The target was the Phhb protein of the yeast Scheffersomyces, possibly a single domain of it. Its binding site combined an exposed strand, the face of a neighbouring helix and a histidine-rich region around the adjoining loops. All structures and outcomes here were computed, and no experiment supports them.

Target sequence: MSKLLGSKVVLEQLKVINSLGKTNRWSLQPLATNNGSSYLTAKYQLKTFKTTWKFLNEVAKTADELRHHPTIETTYNKIDIKLTTHDEENHVTELDLELAKAIEEIYTTKFDKSAS

Starting minibinder, 72 residues: MREEIERTKEKLERLMREGFGKRGRYGLEIKGNTATLIFASSSNPKEFPSPKTYRKIMYLFFKLSYLLYKDQ

The predicted pose of the binder on its target:
């Protein structure tokens, strides 16, 4: 049984997601060439540690609601998010896209005006 | 500041170990003032922590990130 999405479908969905924030921040990156494994990734930079913490709390809440969790790298107010589905041999699934969209919506609706 | 970083790191690692158990796939990497919390996302709920424990993990992860930044 395959829950896998073709790269063309993923890239079309990323265009929709990226349109929310007026950026090209979400991209599809390969992990290995011999089986098509990949991940979605985006970088965020917030204005303050406090705002970054509030953003991550919203991300965590949404991840719990979807029962799908990201890998997160932080350097003070810079965040790198990576999404893939481990039990699908690290391929991008609809859950990865749902979480990516939700994270971008959180940022653009609640945090983006502080980014200026 | 270094002592608080080490205490926070220890608490986080213990909570991750307890929350993910033997079968969970997780990691914490620290490189300078950059911290990376690695989750192998899965459809099996036994492979990741309860929502309550996940929230505590995220709190400690961000606290650790702050402490690393202030220590530089």
């Amino acid at each position: 049984m395959s829950k896998l999405l073709g790269s063309k479908v993923v890239l079309e969905q990323l265009k929709v997601i990226n349109s929310l924030g007026k950026t090209n921040r979400w991209s599809l990156q390969p992990l290995a060439t011999n089986n098509g494994s990949s991940y979605l990734t985006a970088k965020y930079q917030l204005k303050t540690f406090k705002t970054t913490w509030k953003f991550l709390n919203e991300v965590a809440k949404t991840a719990d609601e979807l029962r799908h969790h990201p890998t997160i790298e932080t350097t003070y107010n810079k965040i790198d998010i990576k999404l893939t589905t481990h039990d699908e041999e690290n391929h991008v699934t609809e859950l990865d896209l749902e979480l990516a969209k939700a994270i971008e919506e959180i940022y653009t609706t609640k945090f983006d005006k502080s980014a200026s | 500041m270094r002592e608080e970083i080490e205490r926070t790191k220890e608490k986080l690692e213990r909570l991750m170990r307890e929350g993910f158990g033997k079968r969970g796939r997780y990691g914490l990497e620290i490189k300078g003032n950059t911290a990376t919390l690695i989750f192998a996302s899965s459809s099996n709920p036994k492979e990741f922590p309860s929502p309550k424990t996940y929230r505590k993990i995220m709190y400690l992860f961000f606290k650790l990130s702050y402490l690393l930044y202030k220590d530089q």

The binder's second strand paired with the target's strand around Ile72 and Thr74, while its second helix lay against the target's Phe49, Trp53 and Ala60. Each variant was built on the best design so far, called the baseline, and compared with it.

Applied to the starting binder, S41E with F62Y was predicted to be neutral for binding. On the binder's strand, Glu41 replaced serine's hydrogen bond to the target's His68 with packing against His68 and His69, and added a backbone bond to Asp87. On the helix, Tyr62 still touched the target's Phe49 and Trp53 but lost Thr52 and Leu56. Gains and losses may have cancelled, and neither replacement was kept.

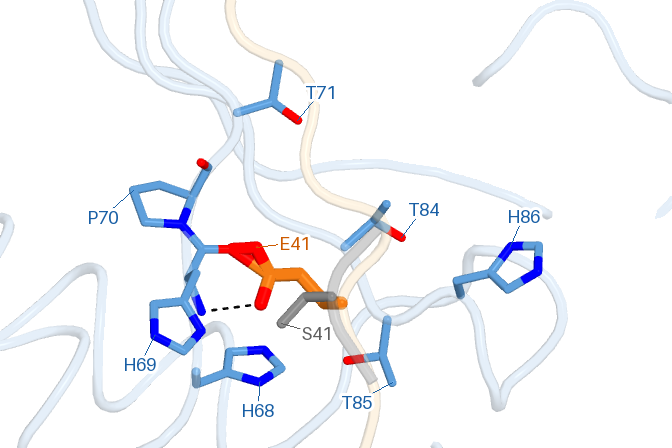
S41E near the target's His68, His69 and His86, with the old side chain gray, the new one orange and target residues blue. These views use one predicted model apiece and draw its polar contacts as dashes; a bond that most other predictions lack is treated as absent in the text.

P45K alone matched the baseline in the predictions. The binder's loop residue Pro45 had only grazed the target's Arg67, whereas the longer lysine lay against it. Bringing like charges together may have offset the extra contact, and the baseline stayed unchanged.

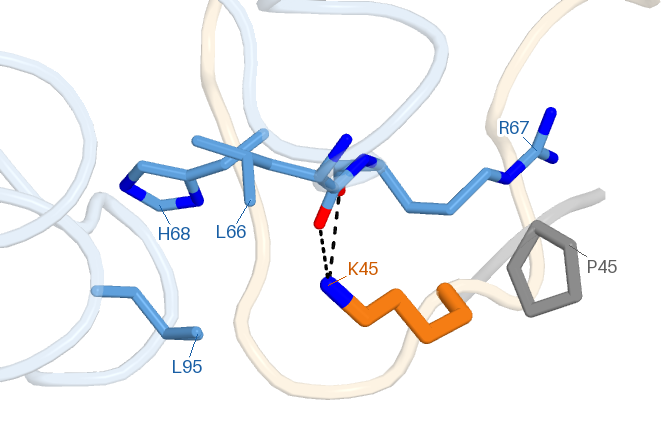
P45K near the target's Leu66, Arg67 and His68.

With S43P applied, predicted binding was maintained. Ser43, in the same binder loop, had hydrogen-bonded to the target's Asp87 through both backbone and side chain. Proline, which has neither an amide hydrogen nor a hydroxyl, simply rested against Asp87, and the binder's Ser41 lost its backbone bond to His86. These bonds seemed dispensable, but the variant was not adopted.

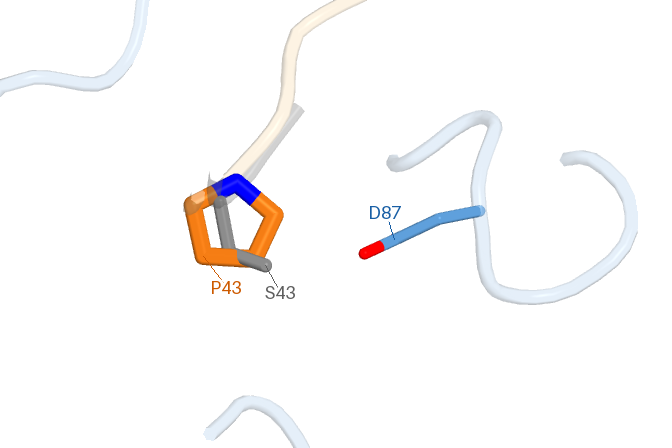
S43P beside the target's Asp87.

For Y69V, the prediction was unfavorable. Near the end of the binder's helix, both tyrosine and valine touched the target's Tyr76, but valine offers much less surface to an aromatic ring. Farther away, the binder's Phe39 and Ser41 lost hydrogen bonds to Thr71 and His68, suggesting a shift in how the binder sat. Tyr69 stayed.

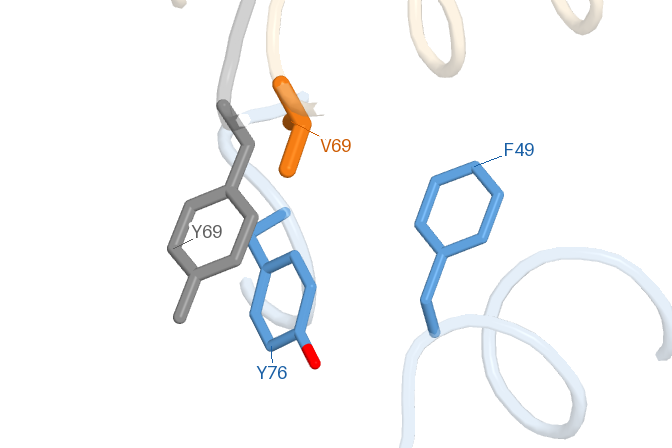
Y69V near the target's Phe49 and Tyr76.

Together, P45K and F62Q were predicted to benefit binding. Lys45 made no lasting target contact this time. Gln62 kept the target's Phe49 and Trp53 while giving up Thr52 and Leu56, and its helix neighbours gained contacts: Met58 and Phe61 with Trp53, and Ser65 with Phe49. Since P45K alone had been neutral, the gain pointed to F62Q, at least alongside Lys45. A slimmer, flexible side chain may have let the helix settle against the target's rings. This pair became the baseline.

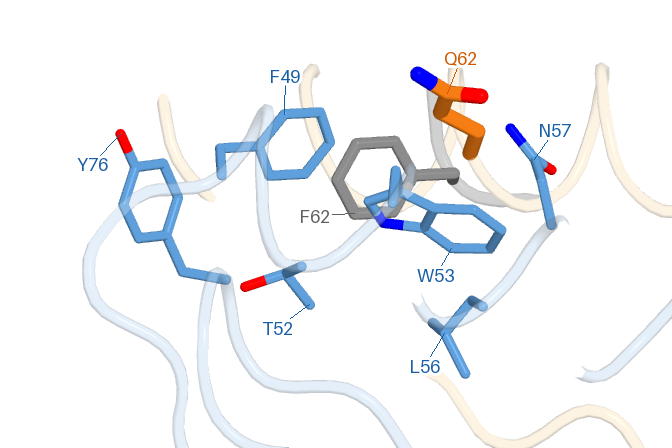
F62Q among the target's Phe49, Thr52, Trp53 and Leu56.

The set R25Q and Q62R stood level with the new baseline in predicted binding. In a binder loop, Gln25 lay against the target's His86 as arginine had, and on the helix Arg62 kept the contacts with Phe49 and Trp53. Both positions apparently accepted either long polar side chain. Neither replacement was carried forward.

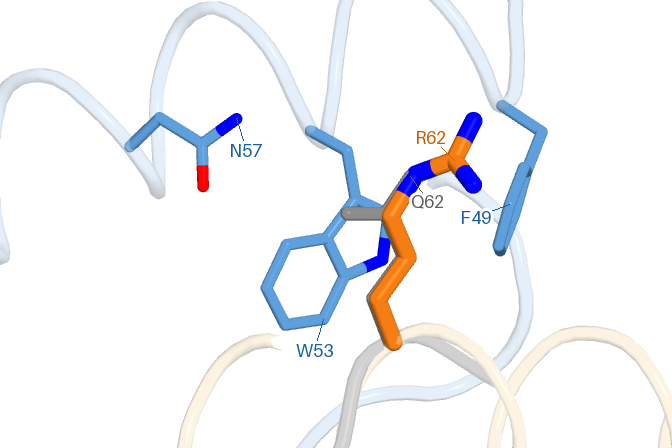
Q62R near the target's Phe49, Trp53 and Asn57.

With T34L and S41N applied to the binder's strand, predicted binding was reduced. Leu34, lacking a hydroxyl, lost threonine's hydrogen bond to the target's Thr75, as well as its contact with Glu73. Asn41 added hydrogen bonds to His68, Thr84 and Asp87, but the binder's Ser65 lost its bond to Thr74. The losses along the target's strand may have outweighed the gains, though the replacements could not be judged separately. Both were dropped.

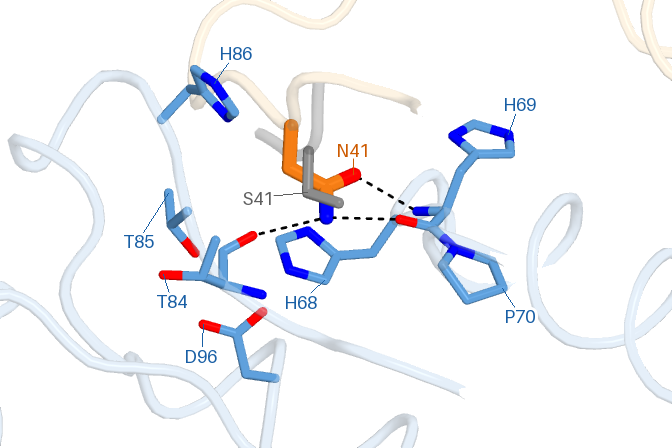
S41N near the target's His68, His69, Thr84 and His86.

The forecast for Y54F with S65V was unfavorable. Both removed a hydroxyl from the binder's helix. Phe54 kept the target's Ala60 and His69 and added Asp64, while Val65 touched Phe49, Trp53 and Thr74 but could no longer hydrogen-bond to Thr74. The binder's Phe39 also lost its backbone bond to Thr71. Added nonpolar contact seemed a poor substitute for these bonds, and the pair was discarded.

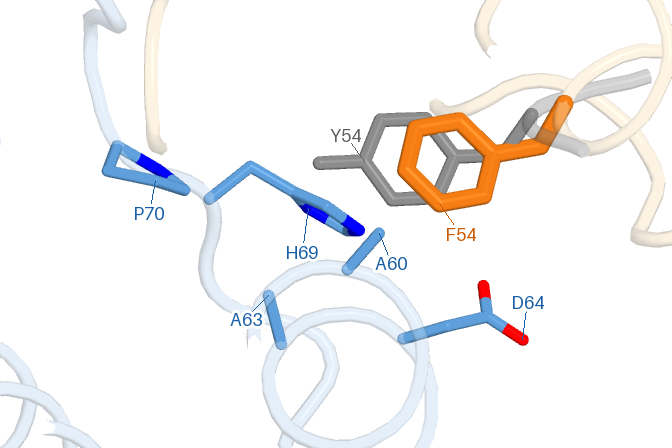
Y54F near the target's Ala60, Asp64 and His69.

Applied to the baseline, N33P with S43P was predicted to be beneficial. Just before the binder's strand, Pro33 settled on the target's Thr75, which asparagine had only brushed. Beyond the strand's other end, Pro43 traded a backbone bond to Asp87 for contact with Thr85. Proline restricts the backbone, so stiffer loops may have steadied the strand between them. S43P had been neutral on an earlier baseline and N33P was never tried alone, so the credit belonged to the pair. Both were carried forward.

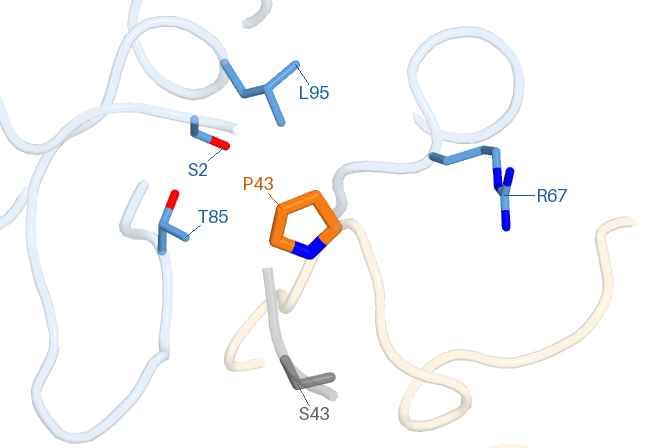
S43P near the target's Ser2, Arg67 and Thr85, with the old binder laid onto the new pose.

A35M underperformed that baseline in the predictions. Met35, on the binder's strand, kept alanine's backbone bond to the target's Thr74 and gained no contact, while the binder's Ser65 lost its bond to the same threonine. The larger side chain may have crowded the place where the binder's strand and helix met the target. Alanine was retained.

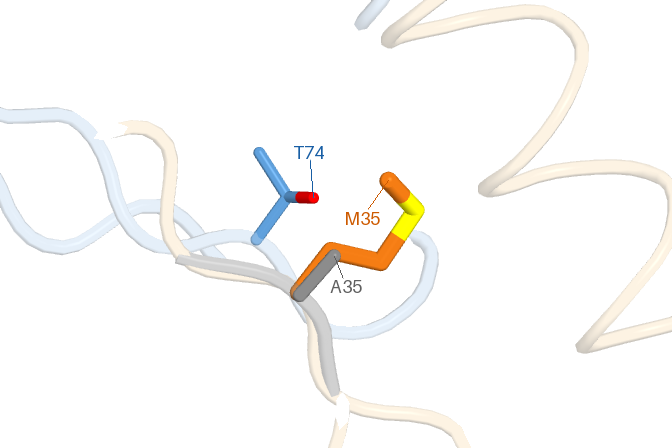
A35M beside the target's Thr74.

With F48L applied, predicted binding was enhanced. In the loop before the binder's helix, leucine touched the target's Arg67 and His69 just as phenylalanine had. Along the helix, Met58 and Phe61 recovered contacts with Trp53 that had lapsed when the prolines came in, and Gln62 moved from Leu56 back to Phe49. The local contacts did not explain the gain, though a smaller side chain may have let the helix seat better. F48L joined the baseline.

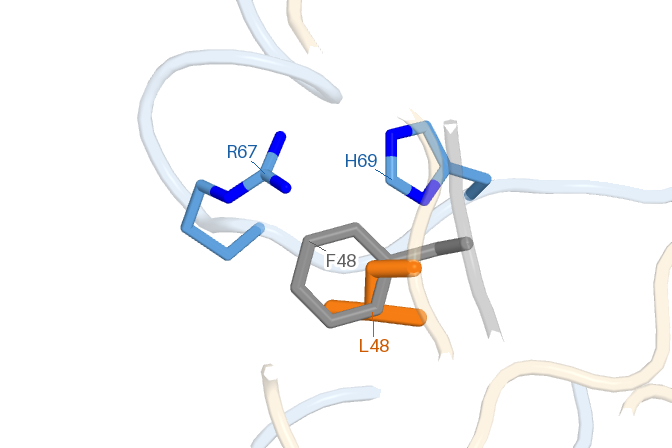
F48L against the target's Arg67 and His69.

F39M had no predicted effect on binding. On the binder's strand, methionine preserved both the packing against the target's His69 and the backbone bond to Thr71. A flexible hydrophobic side chain apparently served as well as a ring, and a few new contacts elsewhere brought no advantage. Phe39 remained.

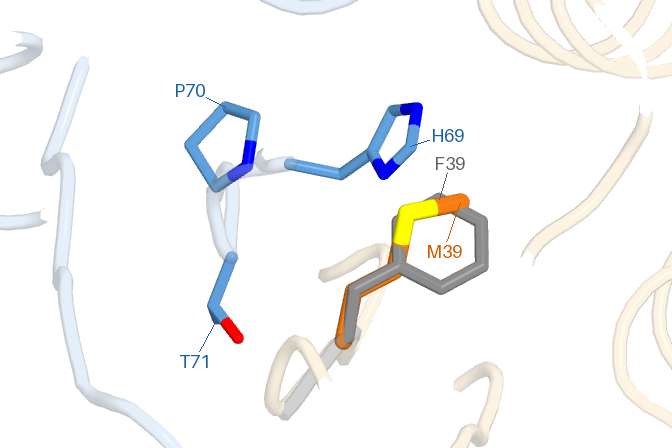
F39M near the target's His69, Pro70 and Thr71.

The combination of L48W and Q62I was predicted to be highly detrimental. The binder's bulky Trp48 kept the target's His69 but lost Arg67. Ile62 added Leu56 to its contacts, yet its neighbours Met58 and Phe61 lost Trp53, and Ser65 lost Phe49. An oversized loop residue, a stiff branched side chain on the helix, or both may have unseated this face. Neither was kept.

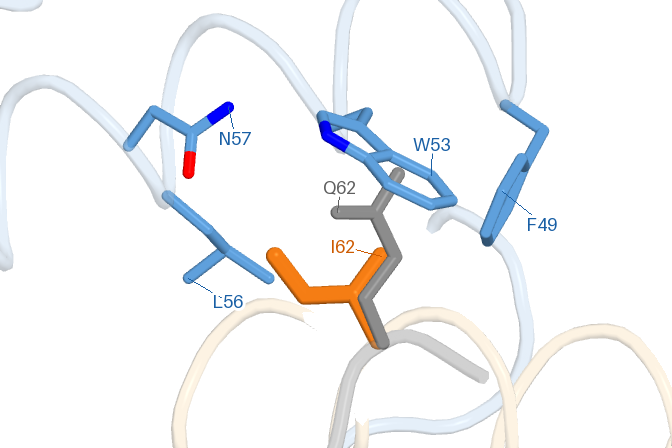
Q62I near the target's Phe49, Trp53 and Leu56.

R23E with F39M tied with the baseline in predicted binding. The binder's loop position 23 had no stable target contact with either charge, and Met39 again reproduced phenylalanine's contacts with His69 and Thr71. The charge reversal was probably too peripheral to matter, and the baseline stood.

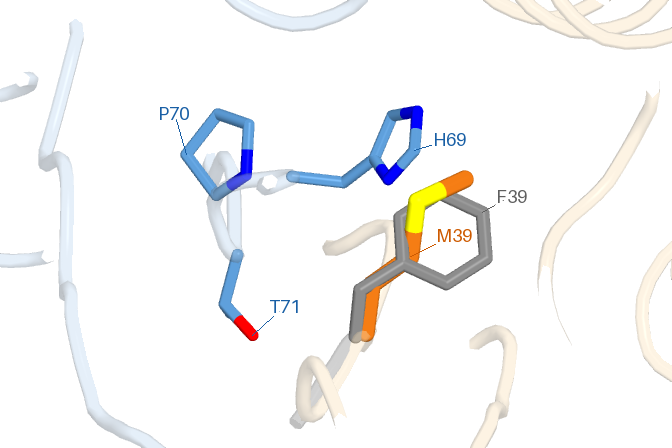
F39M beside the target's His69, Pro70 and Thr71.

With R23E and G24L applied to that binder loop, predicted binding was maintained. Glu23 only skimmed the target's His86, and Leu24, like glycine, found no lasting partner. The binder's Arg25 lost its contact with His86 without evident cost, suggesting that this loop contributed little. The pair was not adopted.

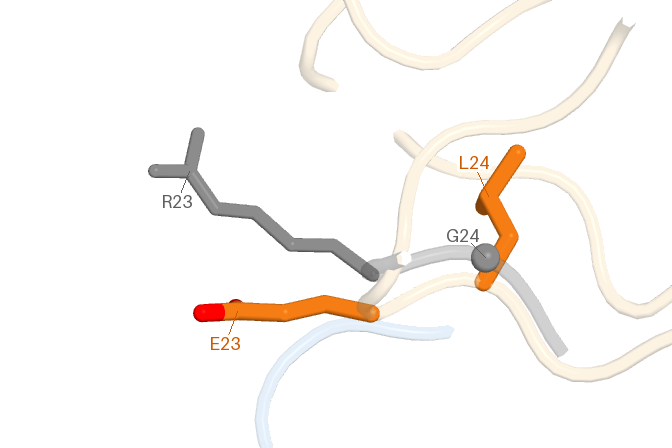
R23E and G24L, with no target residue close enough to be drawn.

For A35H, the prediction was strongly unfavorable. The binder's His35 hydrogen-bonded to the target's Thr75 but lost the backbone bond to Thr74, which passed to Thr36, while Ile38 paired with Ile72. The binder's Pro33 and Thr34 lost their hold on Thr75. The strand appeared to have slipped out of register, and, as with methionine, the likely cause was too little room for a large side chain. Ala35 stayed.

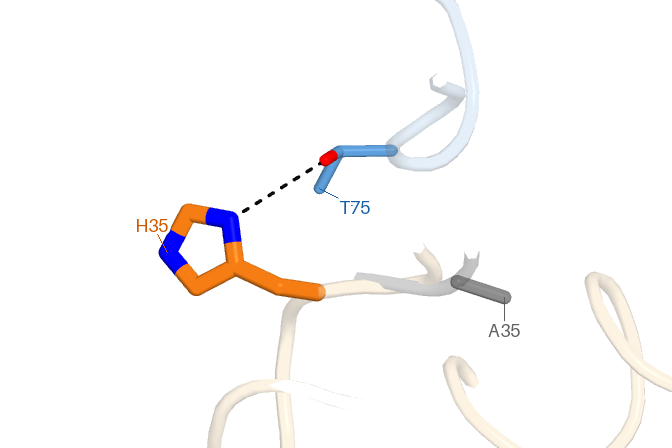
A35H beside the target's Thr75, with the old binder laid onto the new pose.

The best design overall was therefore the baseline carrying N33P, S43P, P45K, F48L and F62Q. It was predicted to bind far better than the start, with a confidently modelled interface.

Final sequence: MREEIERTKEKLERLMREGFGKRGRYGLEIKGPTATLIFASSPNKKELPSPKTYRKIMYLFQKLSYLLYKDQ

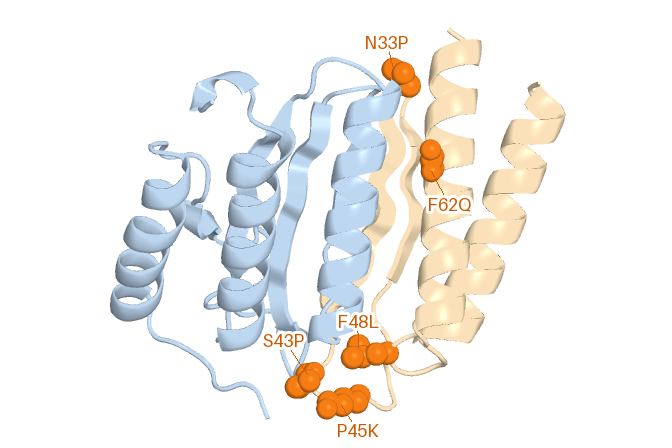
The final complex, with the target pale blue, the binder pale orange and the side chains that differ from the start shown as orange spheres.

For this target, the predictions favored a binder strand held in register, with binder positions 35, 37, 39 and 41 making backbone bonds to the target's Thr74, Ile72, Thr71 and His86. Position 35 did best as a small alanine, while 39 accepted phenylalanine or methionine. The better designs also kept hydroxyls at binder positions 34 and 65, and every variant that lost the bond from 65 to the target's Thr74 fared worse. Around the strand, the predictions favored prolines at 33 and 43 as a pair, and leucine at 48 against the target's Arg67 and His69.

On the binder's helix, they favored Met58 and Phe61 against the target's Trp53, a flexible polar glutamine or arginine at 62 beside Phe49 and Trp53, and tyrosine at 69 against Tyr76. The changes to avoid were bulk at 35, valine at 69, and the pairs T34L with S41N, Y54F with S65V and, especially, L48W with Q62I.